Scientist: The binder covers an exposed strand and neighbouring helices on a fragment of bacterial DNA-directed DNA polymerase.

The target reads: MSGRKIVHVDMDAFFASVEIRDHPSLRGKPVAVAYHGPRSVVTTASYEARAFGVHSALPLRMALQRCPGLIVVEPRMVVYREVSQQIQQVFHTYTDLVEMMSVDEAFLYLTNPL

The starting binder reads: RKRREYTYAVRFVVKNPDGSTLLSFNVTYQVDDDDEKEVEEVKEAISDLALKIAIIILGAPNLKEAVFENFEEAFESLLKKQ

This is the structural model for those sequences.
Amino acid sequence: MSGRKIVHVDMDAFFASVEIRDHPSLRGKPVAVAYHGPRSVVTTASYEARAFGVHSALPLRMALQRCPGLIVVEPRMVVYREVSQQIQQVFHTYTDLVEMMSVDEAFLYLTNPL
Amino acid sequence: RKRREYTYAVRFVVKNPDGSTLLSFNVTYQVDDDDEKEVEEVKEAISDLALKIAIIILGAPNLKEAVFENFEEAFESLLKKQ
């Protein structure tokens, strides 16, 4: 046994990917996951939207200015938690040492050869 | 047994069929010695993990085209010992 193996998992565009999975008509389109409102910010942007400069934490008003065809969908946190729990079950098949940082980010500590 | 620890930070990327990124893995691996078998076991585990996650997030129709576009580059980084 030589060395510790640490796997950091970052599921980039997680919310947007789940929305596109559930609504295939969004595939290939600029999508932002965000609540509507005067202080709303983009939670997650699809890669098509990112080409217009839309990114997480960008005010939604600015996102719509940068990308006039932007499709805005509101977050479905119950769904994201359910998906994350399914993914977490997969993590536990590799190790008992799983540290969930958020629904879309984790550290896995692989203590022995697989 | 010698303790020469080198840390690699290797990025594995899973892409959607349209070329956009779905998810990425950042693997940190400390290597005491030149152990190619252990490195290969890590690569196999990460590939298996990526497939299972992609199935959950994408569903079957998109899976075969999405999973492995950048994976080969990441494996090359893991094989380089300091």

Colleague: All the structures and binding effects here are computed and still await experimental testing. Each candidate carries swaps in the binder and is compared with the parent, the best design so far.

Scientist: Take Y29L. Tyr29, on the binder's second strand, has no steady target contact. How should it rank?

Colleague: About level with the parent in predicted binding, so the parent stays. Leucine only grazes the target's Lys5, Ile6 and Val7, suggesting that neither side chain contributes much in this setting.

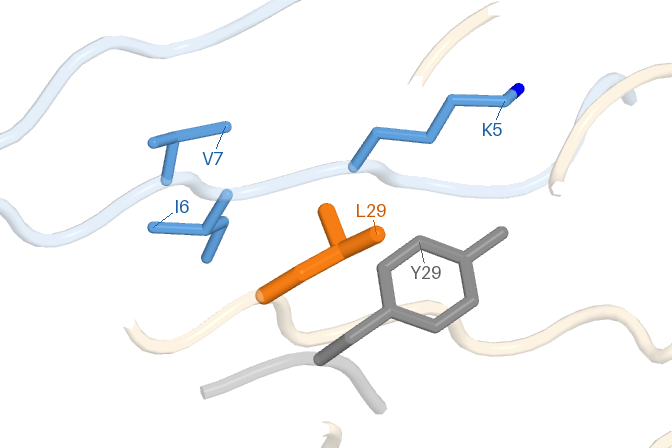
Y29L near target Lys5, Ile6 and Val7, with the old binder overlaid on the new pose, the old side chain gray, the new orange and target residues blue. The close-ups each come from a single predicted structure, whose polar contacts are dashed; a bond that most other predictions lack is treated as absent in the text.

Scientist: Ile53, in the binder's first helix, rests against target Ile87 and Phe91. Does I53S push affinity up or down?

Colleague: Neither, by prediction, and it isn't kept. Serine retains Ile87 but loses Phe91, while binder Leu49 loses its backbone hydrogen bond to target Tyr94. The contacts don't explain this tolerance.

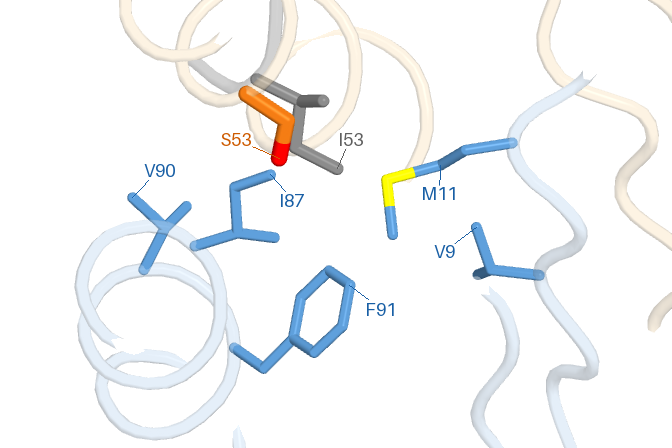
I53S with target Val9, Met11, Ile87, Val90 and Phe91.

Scientist: In Q30K+E38F, the strand's Gln30 brushes target Arg4. Glu38, in a loop, hydrogen-bonds to target Ser2 and forms a salt bridge with Lys5. Does the pair favour binding?

Colleague: It is predicted to disfavour binding. Lys30 makes a backbone hydrogen bond with target Ile6, and Phe38 lies against Lys5 and Asn112, but binder Val42 leaves Lys5. Losing the glutamate's polar bonds may be the cost, though either swap could contribute.

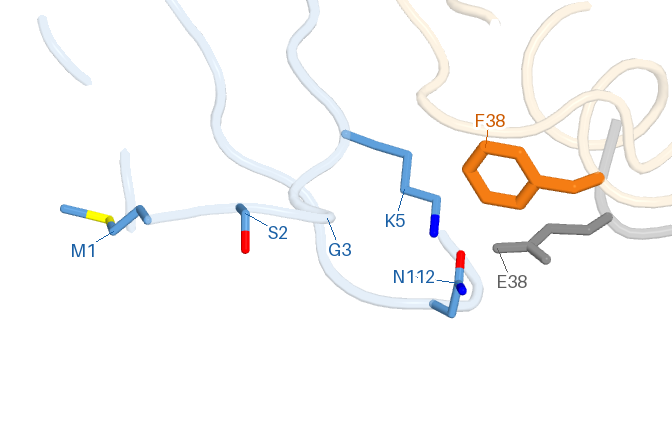
E38F with target Met1, Ser2, Gly3, Lys5 and Asn112.

Scientist: For S24A+L49M, Ser24 on the strand skims target Asp10, while the helix's Leu49 sits against Phe91 and Tyr94. What change is expected?

Colleague: None to speak of, so the parent stands. Ala24 pairs its backbone with target Asp12, which also gains a salt bridge from binder Arg11. Met49 keeps leucine's contacts and reaches Leu108, plausibly because it is similarly large and hydrophobic.

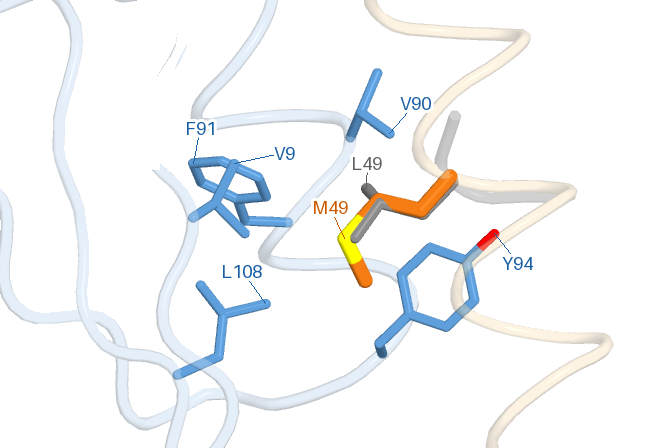
L49M with target Val9, Val90, Phe91, Tyr94 and Leu108.

Scientist: How does L22I+E41R rank? The strand's Leu22 lightly touches target Ser17 and Tyr47, and the helix's Glu41 grazes Pro113.

Colleague: Roughly even in modelled binding, and it isn't adopted. Ile22 makes a backbone hydrogen bond to Ser17, Arg41 meets target Leu114, and binder Glu5 forms a salt bridge with Arg4. Added contacts evidently needn't improve a prediction.

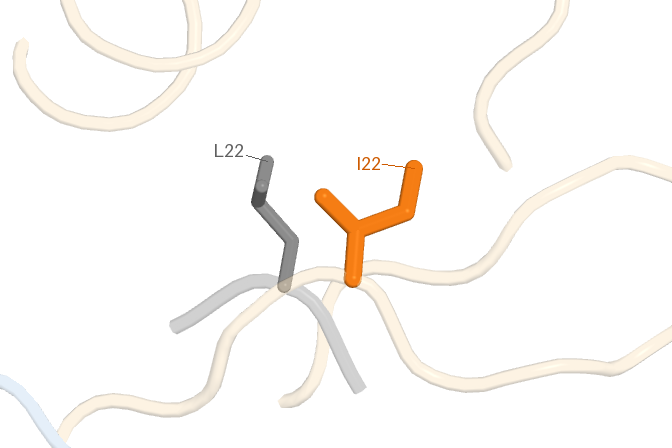
L22I with the old binder overlaid on the new pose and no target residue near enough to draw.

Scientist: S20G+L49S changes a loop serine with no stable contact, plus the leucine against target Phe91 and Tyr94. Up or down?

Colleague: Predicted affinity goes down. Gly20 makes no steady contact either, and Ser49 keeps Tyr94 but loses Phe91. A small polar side chain probably fills that hydrophobic patch poorly, although glycine could also loosen the loop.

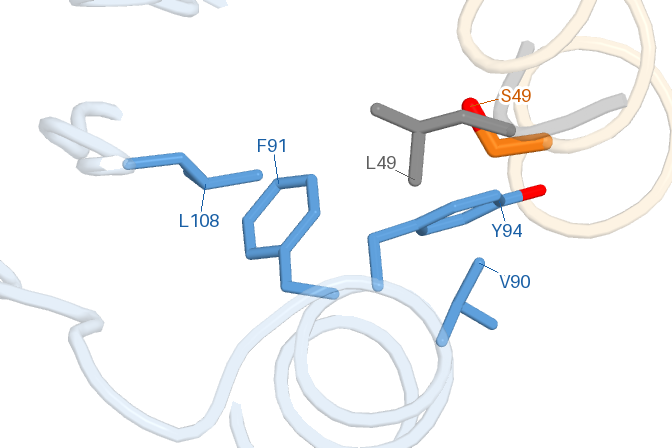
L49S with target Val90, Phe91, Tyr94 and Leu108.

Scientist: What does V27G+D35N do for binding? Val27 on the strand just reaches target Val7, and the loop's Asp35 has no lasting contact.

Colleague: It weakens predicted binding. Gly27 only brushes target His8, and Asn35 stays unengaged. Valine suits a strand far better than flexible glycine, which may matter, but the swaps aren't separated.

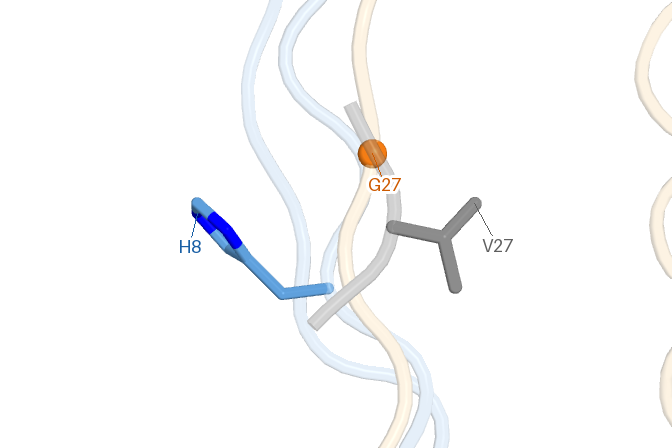
V27G near target His8, with the old binder overlaid on the new pose.

Scientist: What do you expect from L49Q alone, again replacing the leucine against target Phe91 and Tyr94?

Colleague: A large decrease in computed affinity. Glutamine touches Val90 and Tyr94 but loses Phe91 and the backbone bond to Tyr94. Since similarly sized methionine was tolerated, the likely problem is a polar amide in a greasy patch.

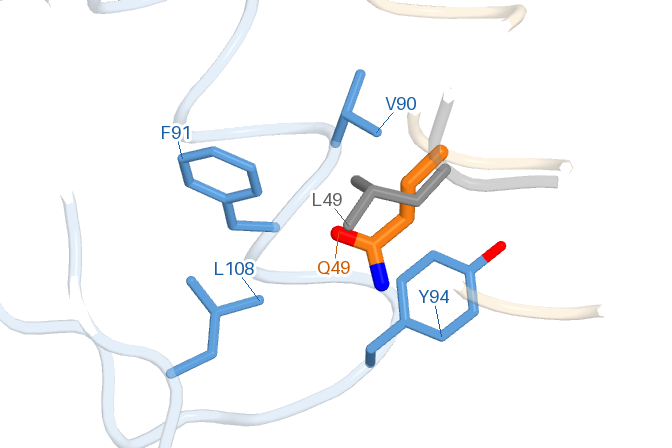
L49Q with target Val90, Phe91, Tyr94 and Leu108.

Scientist: And where does E38L rank, replacing the glutamate bonded to target Ser2 and Lys5?

Colleague: Below the parent in the predictions. Leucine lies against Lys5 and Pro113 but can form neither polar bond. Together with the phenylalanine candidate, this suggests that hydrophobic contact can't replace the carboxylate here.

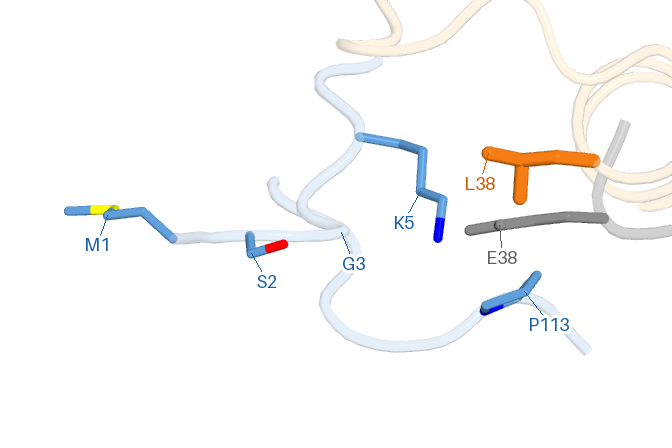
E38L with target Met1, Ser2, Gly3, Lys5 and Pro113.

Scientist: V27I+I57T alters the valine skimming target Val7 and a helix isoleucine touching Phe14, Ser17 and Ile87. Which way does affinity move?

Colleague: Up, as modelled, and this becomes the parent. Ile27 reaches target Val9, while Thr57 retains only Phe14. Binder Leu22 gains a backbone bond to Ser17, and Ile53 loses Phe91. The longer isoleucine may fit the target's strand better, but neither swap can claim the credit alone.

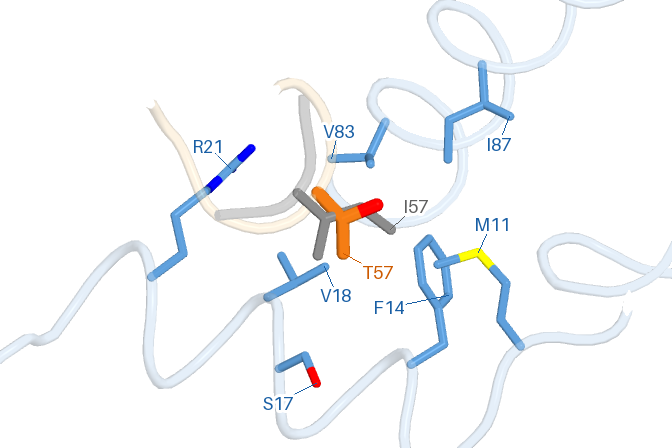
I57T with target Met11, Phe14, Ser17, Val18, Arg21, Val83 and Ile87.

Scientist: In this parent, Tyr29 rests on target Val7, and the helix's Leu58 grazes Ser17 and Arg21. Does Y29E+L58F favour binding?

Colleague: It strongly disfavours predicted binding. Glu29 still meets Val7 and Phe58 hardly reaches Arg21, while binder Leu23 loses target Met11 and Thr57 loses Phe14. A charge beside valine, or a bulky ring shifting the helix, could be responsible.

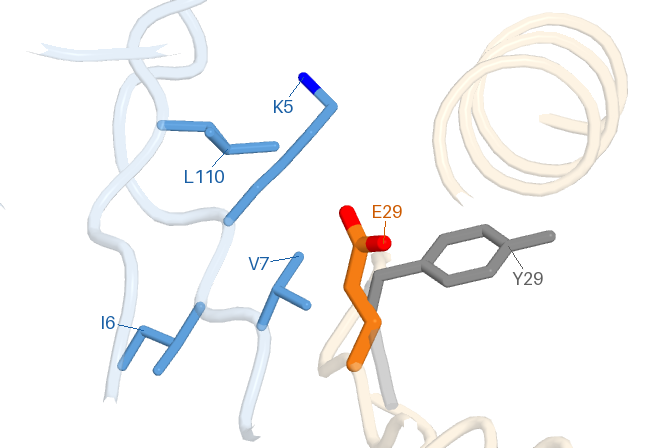
Y29E with target Lys5, Ile6, Val7 and Leu110.

Scientist: R3L+T21V changes two loop residues. Arg3 has no steady contact, and Thr21 leans on target Tyr47. What's the expected change?

Colleague: An increase, and both swaps carry forward. Leu3 remains unengaged and Val21 keeps Tyr47. Trading a hydroxyl for a methyl may suit the aromatic ring, but the contacts don't reveal which swap helps.

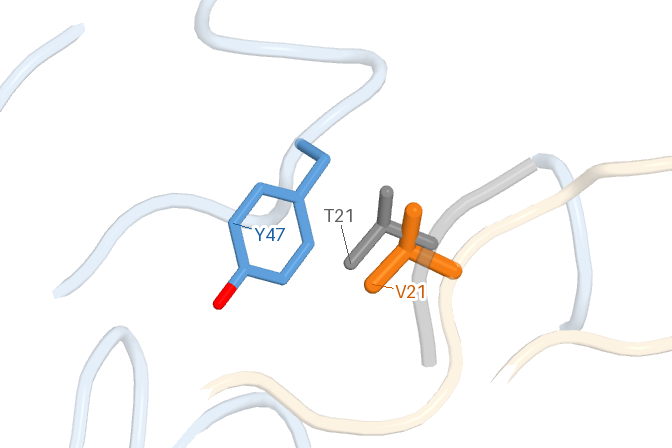
T21V with target Tyr47.

Scientist: How about Q30D+A45I? Gln30 now hydrogen-bonds to the backbone of target Ile6, and Ala45 in the helix touches Leu114.

Colleague: It ranks under the parent for predicted binding. Asp30 bonds to Ile6 through its own backbone, and Ile45 meets Tyr94 instead of Leu114. Aspartate is a poor strand former and isoleucine may crowd the helix face, so either could hurt.

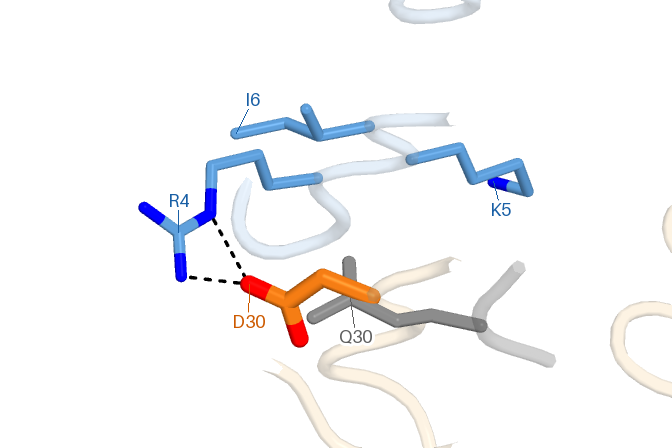
Q30D with target Arg4, Lys5 and Ile6.

Scientist: With L23H+I56P, the strand's Leu23 lies on target Met11, and the helix's Ile56 touches Gln86, Ile87 and Val90. Higher affinity or lower?

Colleague: Lower, by prediction. His23 keeps Met11 and adds hydrogen bonds to target Ser17 and the Asp12 backbone. Pro56 keeps Gln86 and makes a backbone bond to Arg21, but loses Ile87 and Val90. Proline may distort the helix, and partly burying histidine may cost more than its bonds repay.

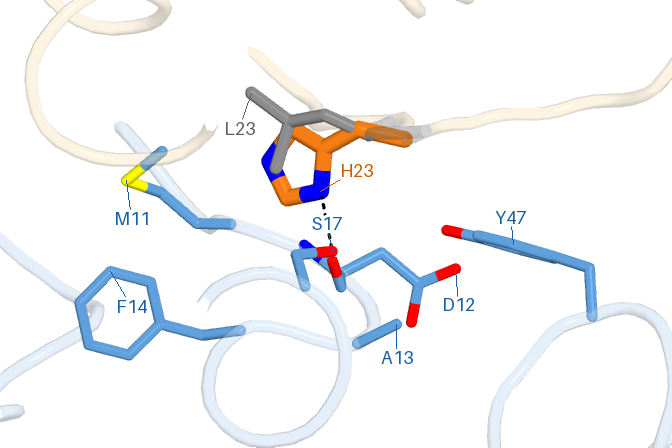
L23H with target Met11, Asp12, Ala13, Phe14, Ser17 and Tyr47.

Scientist: Does I56A favour binding, replacing that same isoleucine against target Gln86, Ile87 and Val90?

Colleague: It does in the model, and it becomes the parent. Alanine keeps Gln86 and Ile87. Binder Tyr29 gains contacts with target Lys5 and Val7 and a hydrogen bond to the Leu114 backbone, although Ile46, Leu49 and Ile53 in the binder's helix each lose a contact. A small residue that, unlike proline, suits a helix may let the binder settle differently.

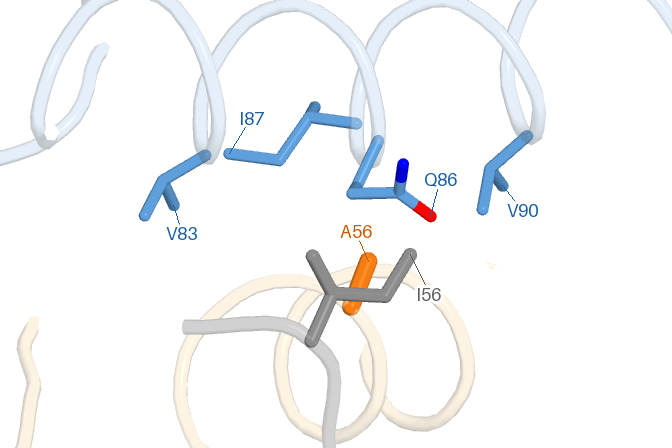
I56A with target Val83, Gln86, Ile87 and Val90.

Scientist: In Y29F+L49Q, Tyr29 has those contacts and also lies against target Leu114, while Leu49 now touches only Tyr94. What do you expect?

Colleague: A drop in predicted affinity. Phe29 lacks the hydroxyl for bonding to Leu114 and merely brushes Ile6 and Val7, while Gln49 keeps Tyr94. Binder Gln30 and Asp32 lose their backbone bonds to the target's strand. L49Q was harmful alone earlier, so the missing hydroxyl needn't be the cause.

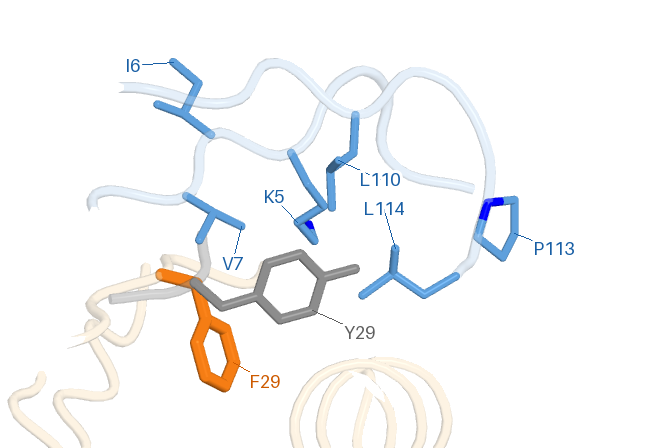
Y29F with target Lys5, Ile6, Val7, Leu110, Pro113 and Leu114.

Scientist: Which design comes out best overall?

Colleague: The one carrying R3L+T21V+V27I+I56A+I57T. Its predicted binding is far better than the starting binder's, and its modelled interface is confident.

Its sequence is: RKLREYTYAVRFVVKNPDGSVLLSFNITYQVDDDDEKEVEEVKEAISDLALKIAIATLGAPNLKEAVFENFEEAFESLLKKQ

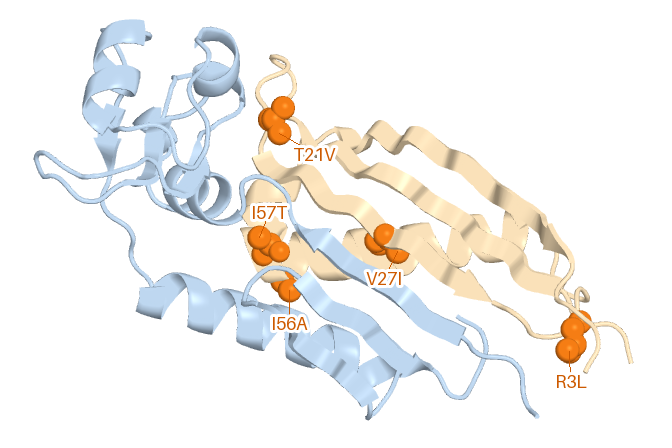
The final complex, with the target pale blue, the binder pale orange and side chains that differ from the start as orange spheres.

Scientist: So what does this target want from a binder?

Colleague: The predictions favour a strand paired along the target's own, with binder positions 24, 26, 28, 30 and 32 making backbone bonds to target Asp12, Asp10, His8, Ile6 and Arg4. Hydrophobic binder residues Leu23 and Phe25 cover target Met11, Val21 meets Tyr47, and Tyr29 spans Lys5, Val7 and Leu114.

On the binder's helix, they favour leucine or methionine at 49, facing target Tyr94, and a small alanine at 56, against Gln86 and Ile87. Ile53 covers target Val9, Met11 and Phe91, though serine was tolerated there early on. Ile27 and Thr57 are supported only as a pair, as are Leu3 and Val21.

They argue against polar residues at 49 and hydrophobic replacements for Glu38. Glycine at 27, glutamate at 29 and proline at 56 also look risky, though each appeared only alongside another swap.